User: What surface of the target does the binder cover?

Model: The target is a DUF3630 family protein from Colwelliaceae, possibly one domain of it. The binder, a nanobody, covers a patch of strands, loops and short helical stretches that mixes acidic, small polar and aromatic side chains. Structures and changes in binding alike come from a computational model, not from measurements.

User: Here are the sequences, each numbered sequentially rather than by an antibody scheme.

Target: MTIAETLKISTVELVNQTSLQITFVKGWYQEDIPLLTSLVLSLLKDHYLIETIQGADREYTRFKWQGDYFMLNFECYSESCWIENETKANIPLLNLIKQYIETT

Starting nanobody: QVQLVESGGGLVQAGGSLRLSCAASESLSGLFLAGWFRQAPGPEREFVATIRWSGGRTYYRNSVKGRFTISRDNAKNTVYLQMNNMKPEDTAVYYCAARSSRFRGGRGEFDYWGQGTQVTVSS

Computed backbone of the complex, before any changes:
């Protein structure tokens, strides 16, 4: 199975107005995170990568987009992926991210 | 509410083996994930091993891969952690945990926790 065949977003949902939950068509492992990160962020034009932090069971990437700061999180043992805003005042931007992912 | 009870902790010499059990008060068939965490003296509880209830996919902390095995017995509503080739660094209170859904409040938090069982590895 090629990476291109598995590198697709299946669903995106805004949960509790604070977390944009993302699922992928196929299951993923920790080594897939760099490619999944590139997939998600490529849909957000003019994002700016700040840092990537790797832990034992998760990885997150801080990025700037549309004037605000976000975290793209991956949790390996649950196969969970979500985007959250670093400030609580930007729920509308999470909805905009959702729309960008859903239209492309 | 599901109650989780750990057993099987104790003292073991380095290189030895121990098997932890986590018995649930109710069927676990509706859960997404079960697992083991541990807390040594210090501030943070750390992930050790998890198992997905459907399909049985497992995930391990790197430092325990090849030494620890998580498994489950649906008929007994029990999750196990087989710990082999134990090291002093494995000394901790071990907690069983379970989660009912893939996502919870936008985070990967667990819904149910046991009270813990002490594991001590002597050199």

What does Leu33Ile do in the nanobody's CDR1?

Model: Leu33 rests against target Tyr77 and Ser78. Predicted binding is essentially unchanged with isoleucine, which keeps Ser78 but loses Tyr77. A hydrophobic side chain of the same size seems to serve about as well, and the starting design stays.

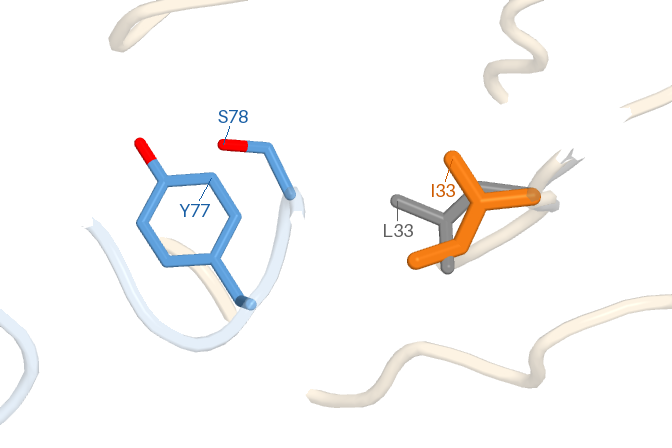
Leu33Ile beside target Tyr77 and Ser78, with the old side chain gray, the new one orange and target residues blue. These views use one predicted model apiece and draw its polar contacts as dashes; the text goes by what most predictions agree on, which may be fewer bonds.

User: What about Gly108Trp in CDR3?

Model: Gly108 only grazes target Glu75 and Tyr77. The mutant is less likely to bind, by the model, and is dropped. It has no reliable predicted placement, so I can only infer that the loop lacks room for tryptophan or needs glycine's flexibility.

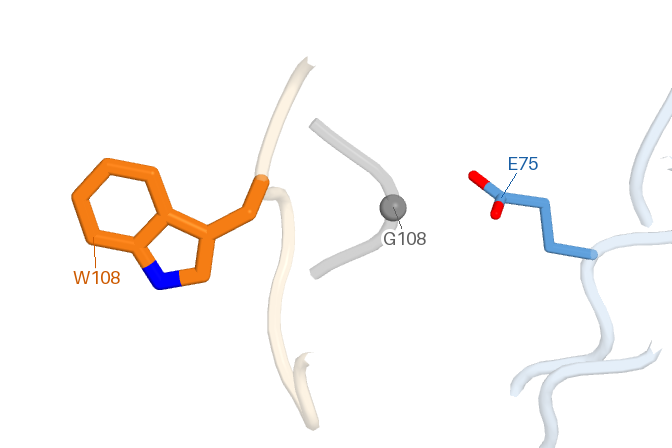
Gly108Trp near target Glu75, laid onto the earlier pose.

User: And Arg52Lys in CDR2?

Model: Arg52 forms a salt bridge with target Glu79. The swap leaves predicted binding about the same. Lysine keeps the bridge and also lies against Glu79, suggesting that either positive side chain suits this acid. Arginine stays.

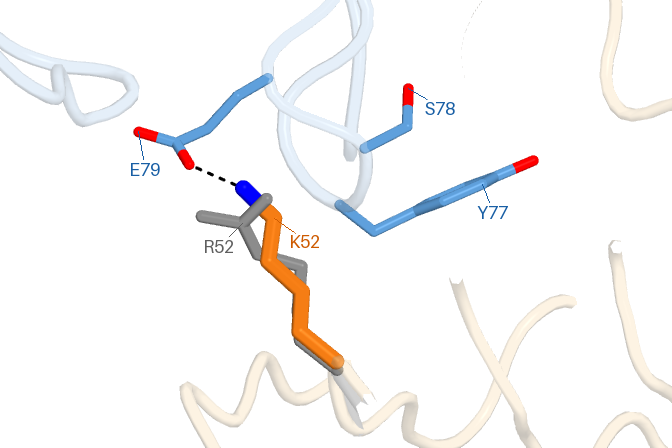
Arg52Lys with target Tyr77, Ser78 and Glu79.

User: How do Arg57His, Gly108Arg and Phe110Leu fare together?

Model: Arg57, in CDR2, hydrogen-bonds to the backbone of target Trp28, lies against Tyr29 and pairs with Glu79. In CDR3, Gly108 brushes target Glu75 and Tyr77, and Phe110 sits against Tyr77. Predicted binding is weaker, so none is kept. The model cannot place this mutant with confidence. Lost charge, crowding or a missing aromatic ring could each contribute.

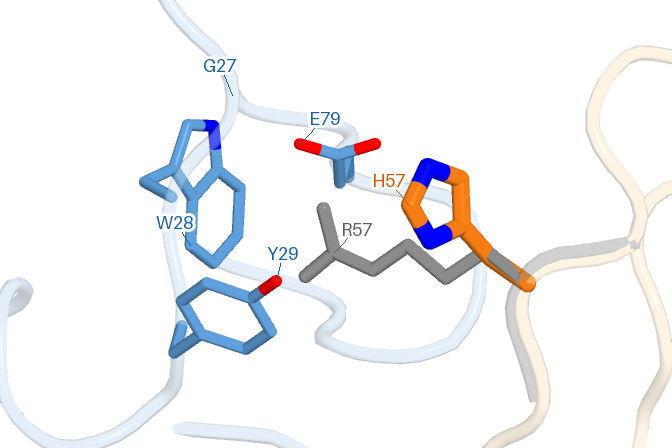
Arg57His near target Gly27, Trp28, Tyr29 and Glu79, laid onto the earlier pose.

User: What happens with Arg99His in CDR3?

Model: Arg99 makes a salt bridge with target Glu75 and a hydrogen bond to Ser78. Predicted binding holds level, and the mutation is not adopted. Histidine finds no lasting contact, but the nanobody shifts: its Phe37 and Thr50 make new contacts with target Tyr77, and its Arg61 pairs with target Asp57. These may offset the loss.

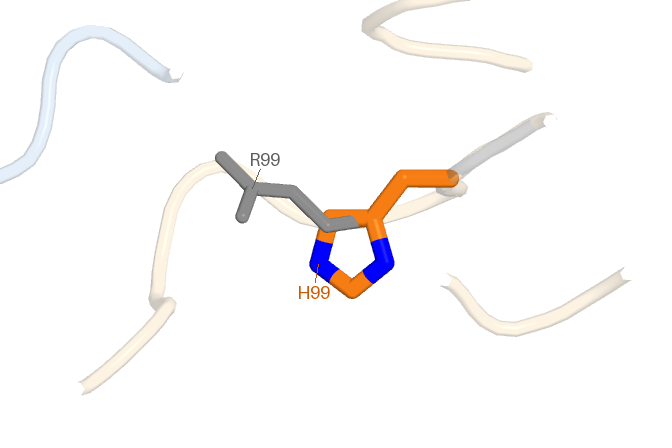
Arg99His, with no target residue close enough to be drawn.

User: And Gly106Trp, in the same loop?

Model: The backbone of Gly106 hydrogen-bonds to target Trp82. By the model, the mutant is about as likely to bind as the start, which remains the best design so far. The new tryptophan has no consistent contact, so that hydrogen bond appears dispensable.

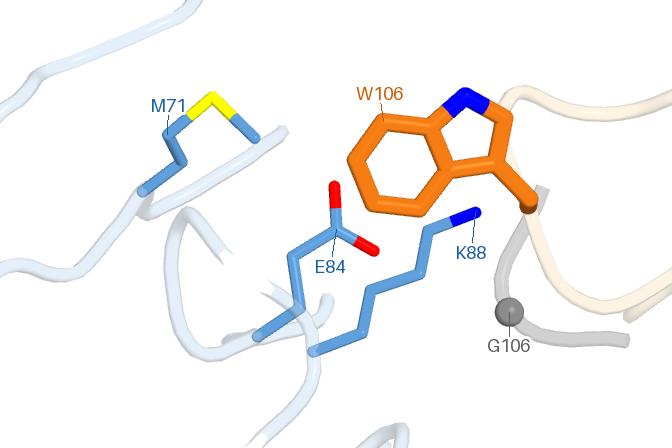
Gly106Trp with target Met71, Glu84 and Lys88.

User: What does Arg99Lys do?

Model: It replaces the arginine that holds target Glu75 and Ser78. Predicted binding is improved, making this the best design so far. Lysine hydrogen-bonds to target Ser80 and the backbone of Ser78, and the nanobody shifts, bringing its Phe32 onto target Glu79. Binder Phe37 and Thr50 gain contacts with Tyr77 too, but they also do with histidine, so lysine's own hydrogen bonds are the likelier advantage.

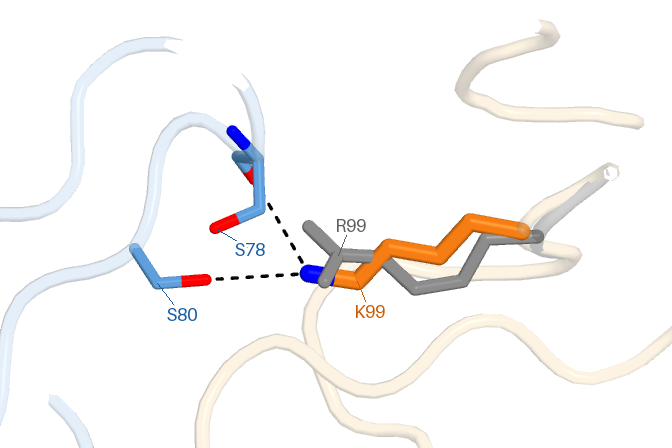
Arg99Lys with target Ser78 and Ser80.

User: On that design, what about Tyr59Ser in CDR2?

Model: Tyr59 lies against target Cys76 and Tyr77. With serine, predicted binding is reduced, and tyrosine stays. No dependable pose emerges, but serine is probably too small to cover the surface that the ring does.

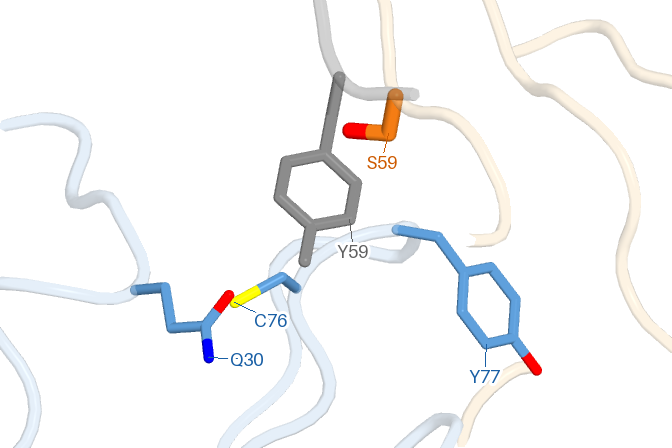
Tyr59Ser with target Gln30, Cys76 and Tyr77.

User: How does Arg107Pro in CDR3 fare?

Model: Arg107 leans on target Trp82, close to the like charge of target Arg58. Predicted binding is much stronger, and this becomes the best design so far. Proline nestles against target Ser19 and Trp82, while binder Arg52 gains contact with target Lys26 and hydrogen bonds to the backbones of Phe24 and Val25. Proline plausibly removes repulsion, stiffens the loop and offers a ring to the tryptophan.

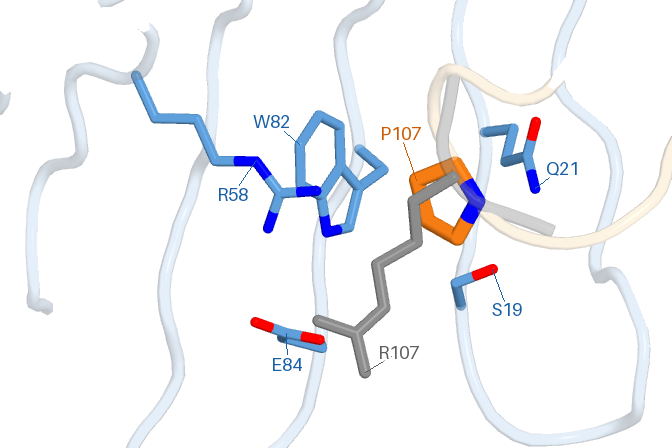
Arg107Pro with target Ser19, Gln21, Arg58, Trp82 and Glu84.

User: With Lys99 and Pro107 in place, what does Arg57Ile do?

Model: Here Arg57 touches target Gly27 and Tyr29, hydrogen-bonds to the backbones of Trp28 and Cys76, and pairs with Glu79. The mutant is far less likely to bind, by the model, and is discarded. Its placement is uncertain, but isoleucine's side chain can make none of those polar links, on which this design may depend.

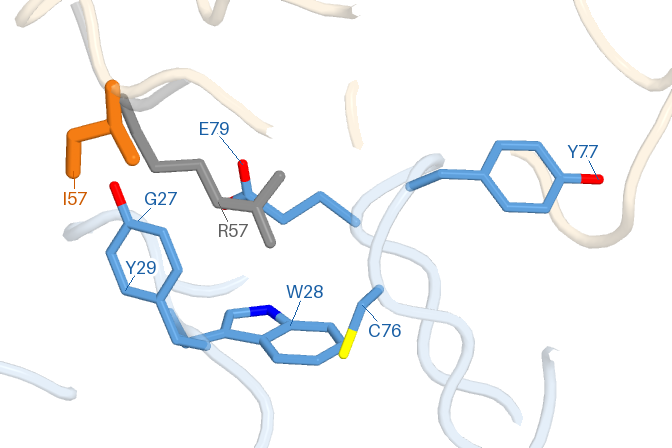
Arg57Ile near target Gly27, Trp28, Tyr29, Cys76, Tyr77 and Glu79, laid onto the earlier pose.

User: And Phe103Val in CDR3?

Model: Phe103 has no persistent target contact in this design. Predicted binding is greatly reduced, so phenylalanine stays. Valine reaches target Glu13, and binder Arg52 lets go of target Phe24, Val25 and Lys26. The contacts do not explain so large a drop; the effect may run through the shape of this particular loop.

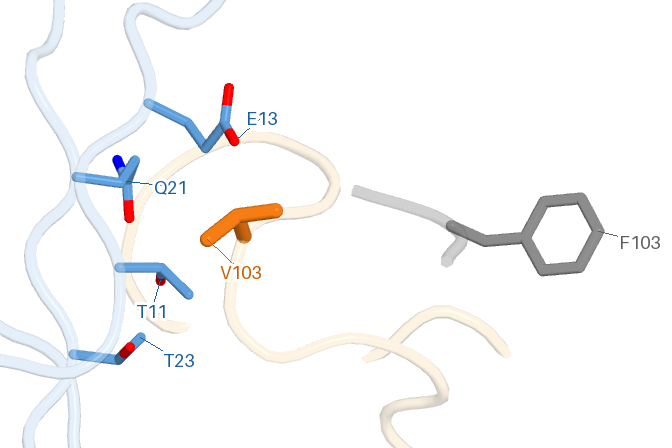
Phe103Val with target Thr11, Glu13, Gln21 and Thr23.

User: What about Tyr59Trp?

Model: Tyr59 still rests on target Cys76 and Tyr77. Predicted binding is weaker with tryptophan, and it is not kept. The larger ring adds contacts with target Tyr29 and Glu79 and a hydrogen bond to the backbone of Cys76, but binder Phe32 leaves Glu79 and Arg52 loses its bonds to the target backbone. Taken with serine, this suggests that tyrosine's size fits the site.

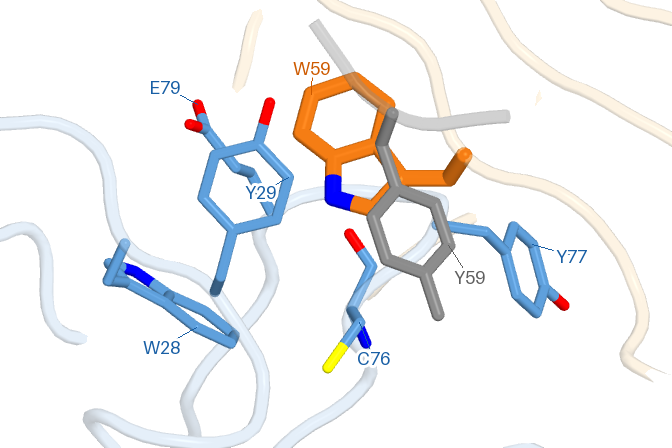
Tyr59Trp with target Trp28, Tyr29, Cys76, Tyr77 and Glu79.

User: What happens with Pro107Gln?

Model: Pro107 sits against target Ser19 and Trp82. Glutamine makes the nanobody much less likely to bind, by the model, so proline stays. The pose moves, and glutamine merely skims target Tyr77. Since glutamine is also uncharged, proline's benefit probably comes from its shape and rigidity, beyond any relief of repulsion.

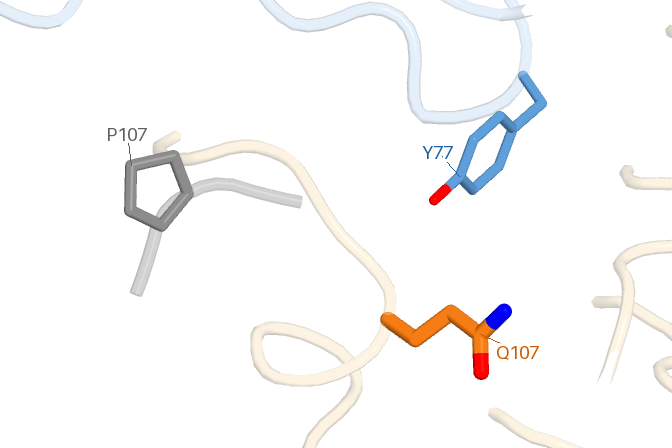
Pro107Gln with target Tyr77.

User: How do Arg57Ile, Phe103Val and Gly105Asn fare together?

Model: Arg57 has its polar links to target Trp28, Cys76 and Glu79, Phe103 has no regular partner, and the backbone of Gly105 in CDR3 hydrogen-bonds to target Gln21. Predicted binding is far weaker, and the set is dropped. In a shifted pose, Ile57 keeps only target Tyr29, Val103 brushes the strands, and the backbone of Asn105 bonds to target Asn16. The first two mutations each hurt this design alone, so asparagine's part is unclear.

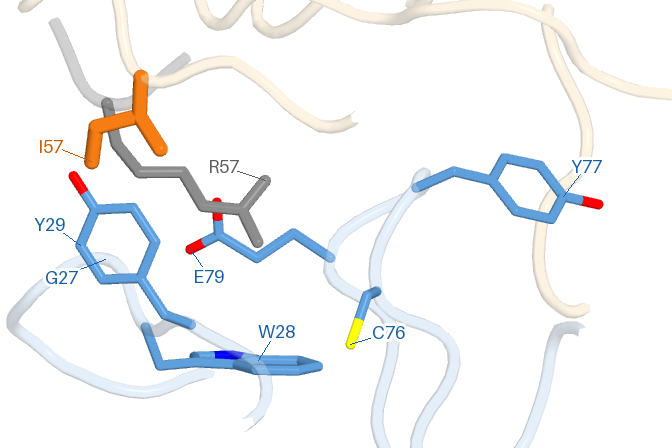
Arg57Ile with target Gly27, Trp28, Tyr29, Cys76, Tyr77 and Glu79.

User: And Leu33Phe?

Model: Leu33 now touches only target Ser78. This mutant is less likely to bind, by the model, and leucine stays. Phenylalanine reaches both Ser78 and Glu79, but neighbouring binder Phe32 loses Glu79, and Arg52 loses its bonds to the target backbone. The added bulk may displace its neighbours.

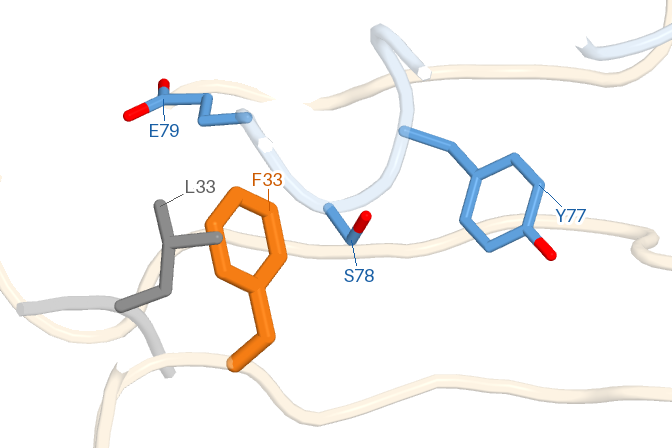
Leu33Phe with target Tyr77, Ser78 and Glu79.

User: What about Phe103Val, Arg104Ser and Gly106Ser together in CDR3?

Model: Phe103 has no stable contact, Arg104 lightly touches target Glu13, Val15 and Gln21, and Gly106 grazes target Asn16 and Gln21. Predicted binding is stronger, and this is now the best design so far. All three gather at target Gln21: Val103 lies against it, the backbone of Ser104 hydrogen-bonds to it, and Ser106 brushes it.

Binder Arg52 loses its bonds to the target backbone here too, so they are evidently not essential. Valine alone is harmful in the predictions, which suggests that the mutations work together to settle the loop, and none can take sole credit.

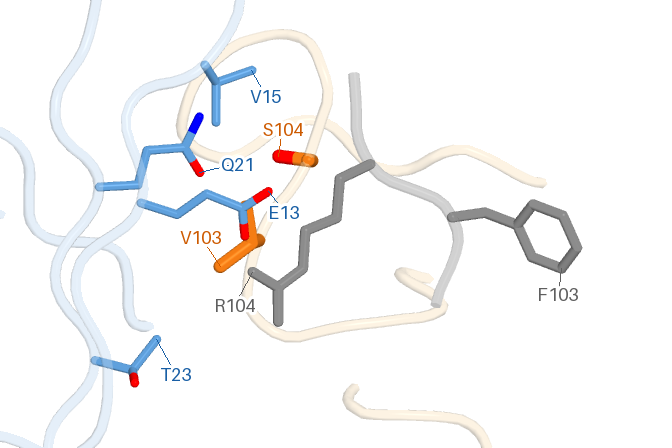
Phe103Val and Arg104Ser with target Glu13, Val15, Gln21 and Thr23.

User: What does Arg57Ile do on this design?

Model: Arg57 now hydrogen-bonds to the backbone of target Trp28, touches Tyr29 and pairs with Glu79. Predicted binding is practically unchanged, and arginine stays. Isoleucine keeps only Tyr29. The same mutation is costly before the three CDR3 changes, so the reworked loop may make the nanobody less reliant on this arginine.

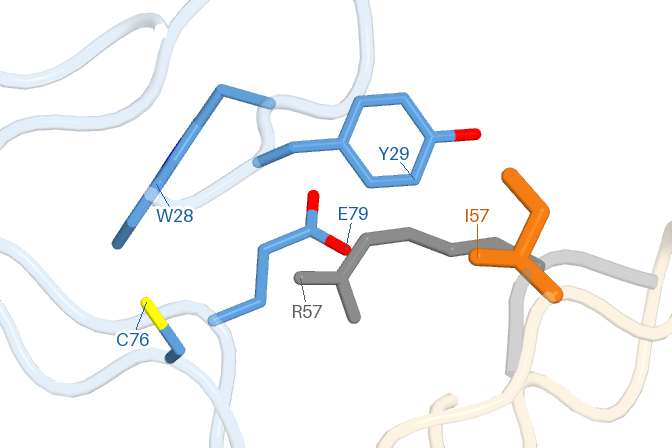
Arg57Ile with target Trp28, Tyr29, Cys76 and Glu79.

User: Which design is best overall?

Model: The one with Arg99Lys, Phe103Val, Arg104Ser, Gly106Ser and Arg107Pro, all in CDR3. Its predicted binding is much stronger than the start's, and its interface is modelled with confidence.

Final nanobody: QVQLVESGGGLVQAGGSLRLSCAASESLSGLFLAGWFRQAPGPEREFVATIRWSGGRTYYRNSVKGRFTISRDNAKNTVYLQMNNMKPEDTAVYYCAAKSSRVSGSPGEFDYWGQGTQVTVSS

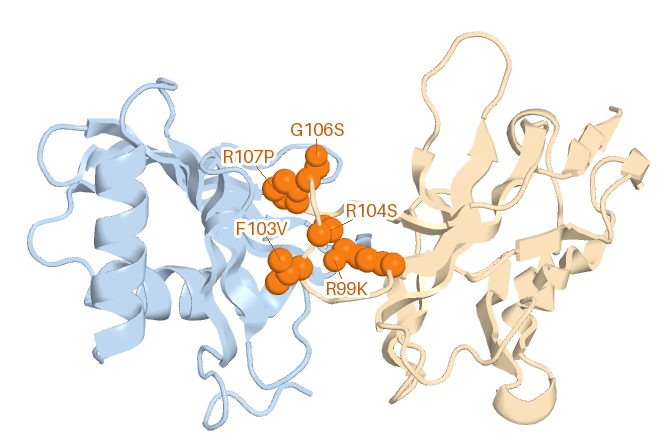
The final complex, with the target pale blue, the binder pale orange and side chains that differ from the start as orange spheres.

User: So what does this target want from a binder?

Model: The predictions favor a mostly aromatic cover over target Cys76, Tyr77 and Ser78, supplied by binder Phe37, Phe47, Tyr59 and Phe110, with Thr50 bonding to the target backbone. They favor a medium aliphatic side chain at binder position 33 and lysine at 99, both beside target Ser78. Target Glu79 is met by positive charges: arginine or lysine at 52, and arginine at 57, which matters less once CDR3 is reworked.

Along the target's strands, the predictions favor proline at 107 against Ser19 and Trp82, and the combination of Val103, Ser104 and Ser106 around Gln21. Binder Gly105 and Gly108 add backbone hydrogen bonds to target Asn16 and Ser80.

They disfavor arginine or glutamine at 107, serine or tryptophan at 59, phenylalanine at 33, tryptophan at 108, and valine at 103 without its accompanying serines. Extra contacts from a bigger side chain do not by themselves improve predicted binding, and each mutation needs judging in the design that carries it.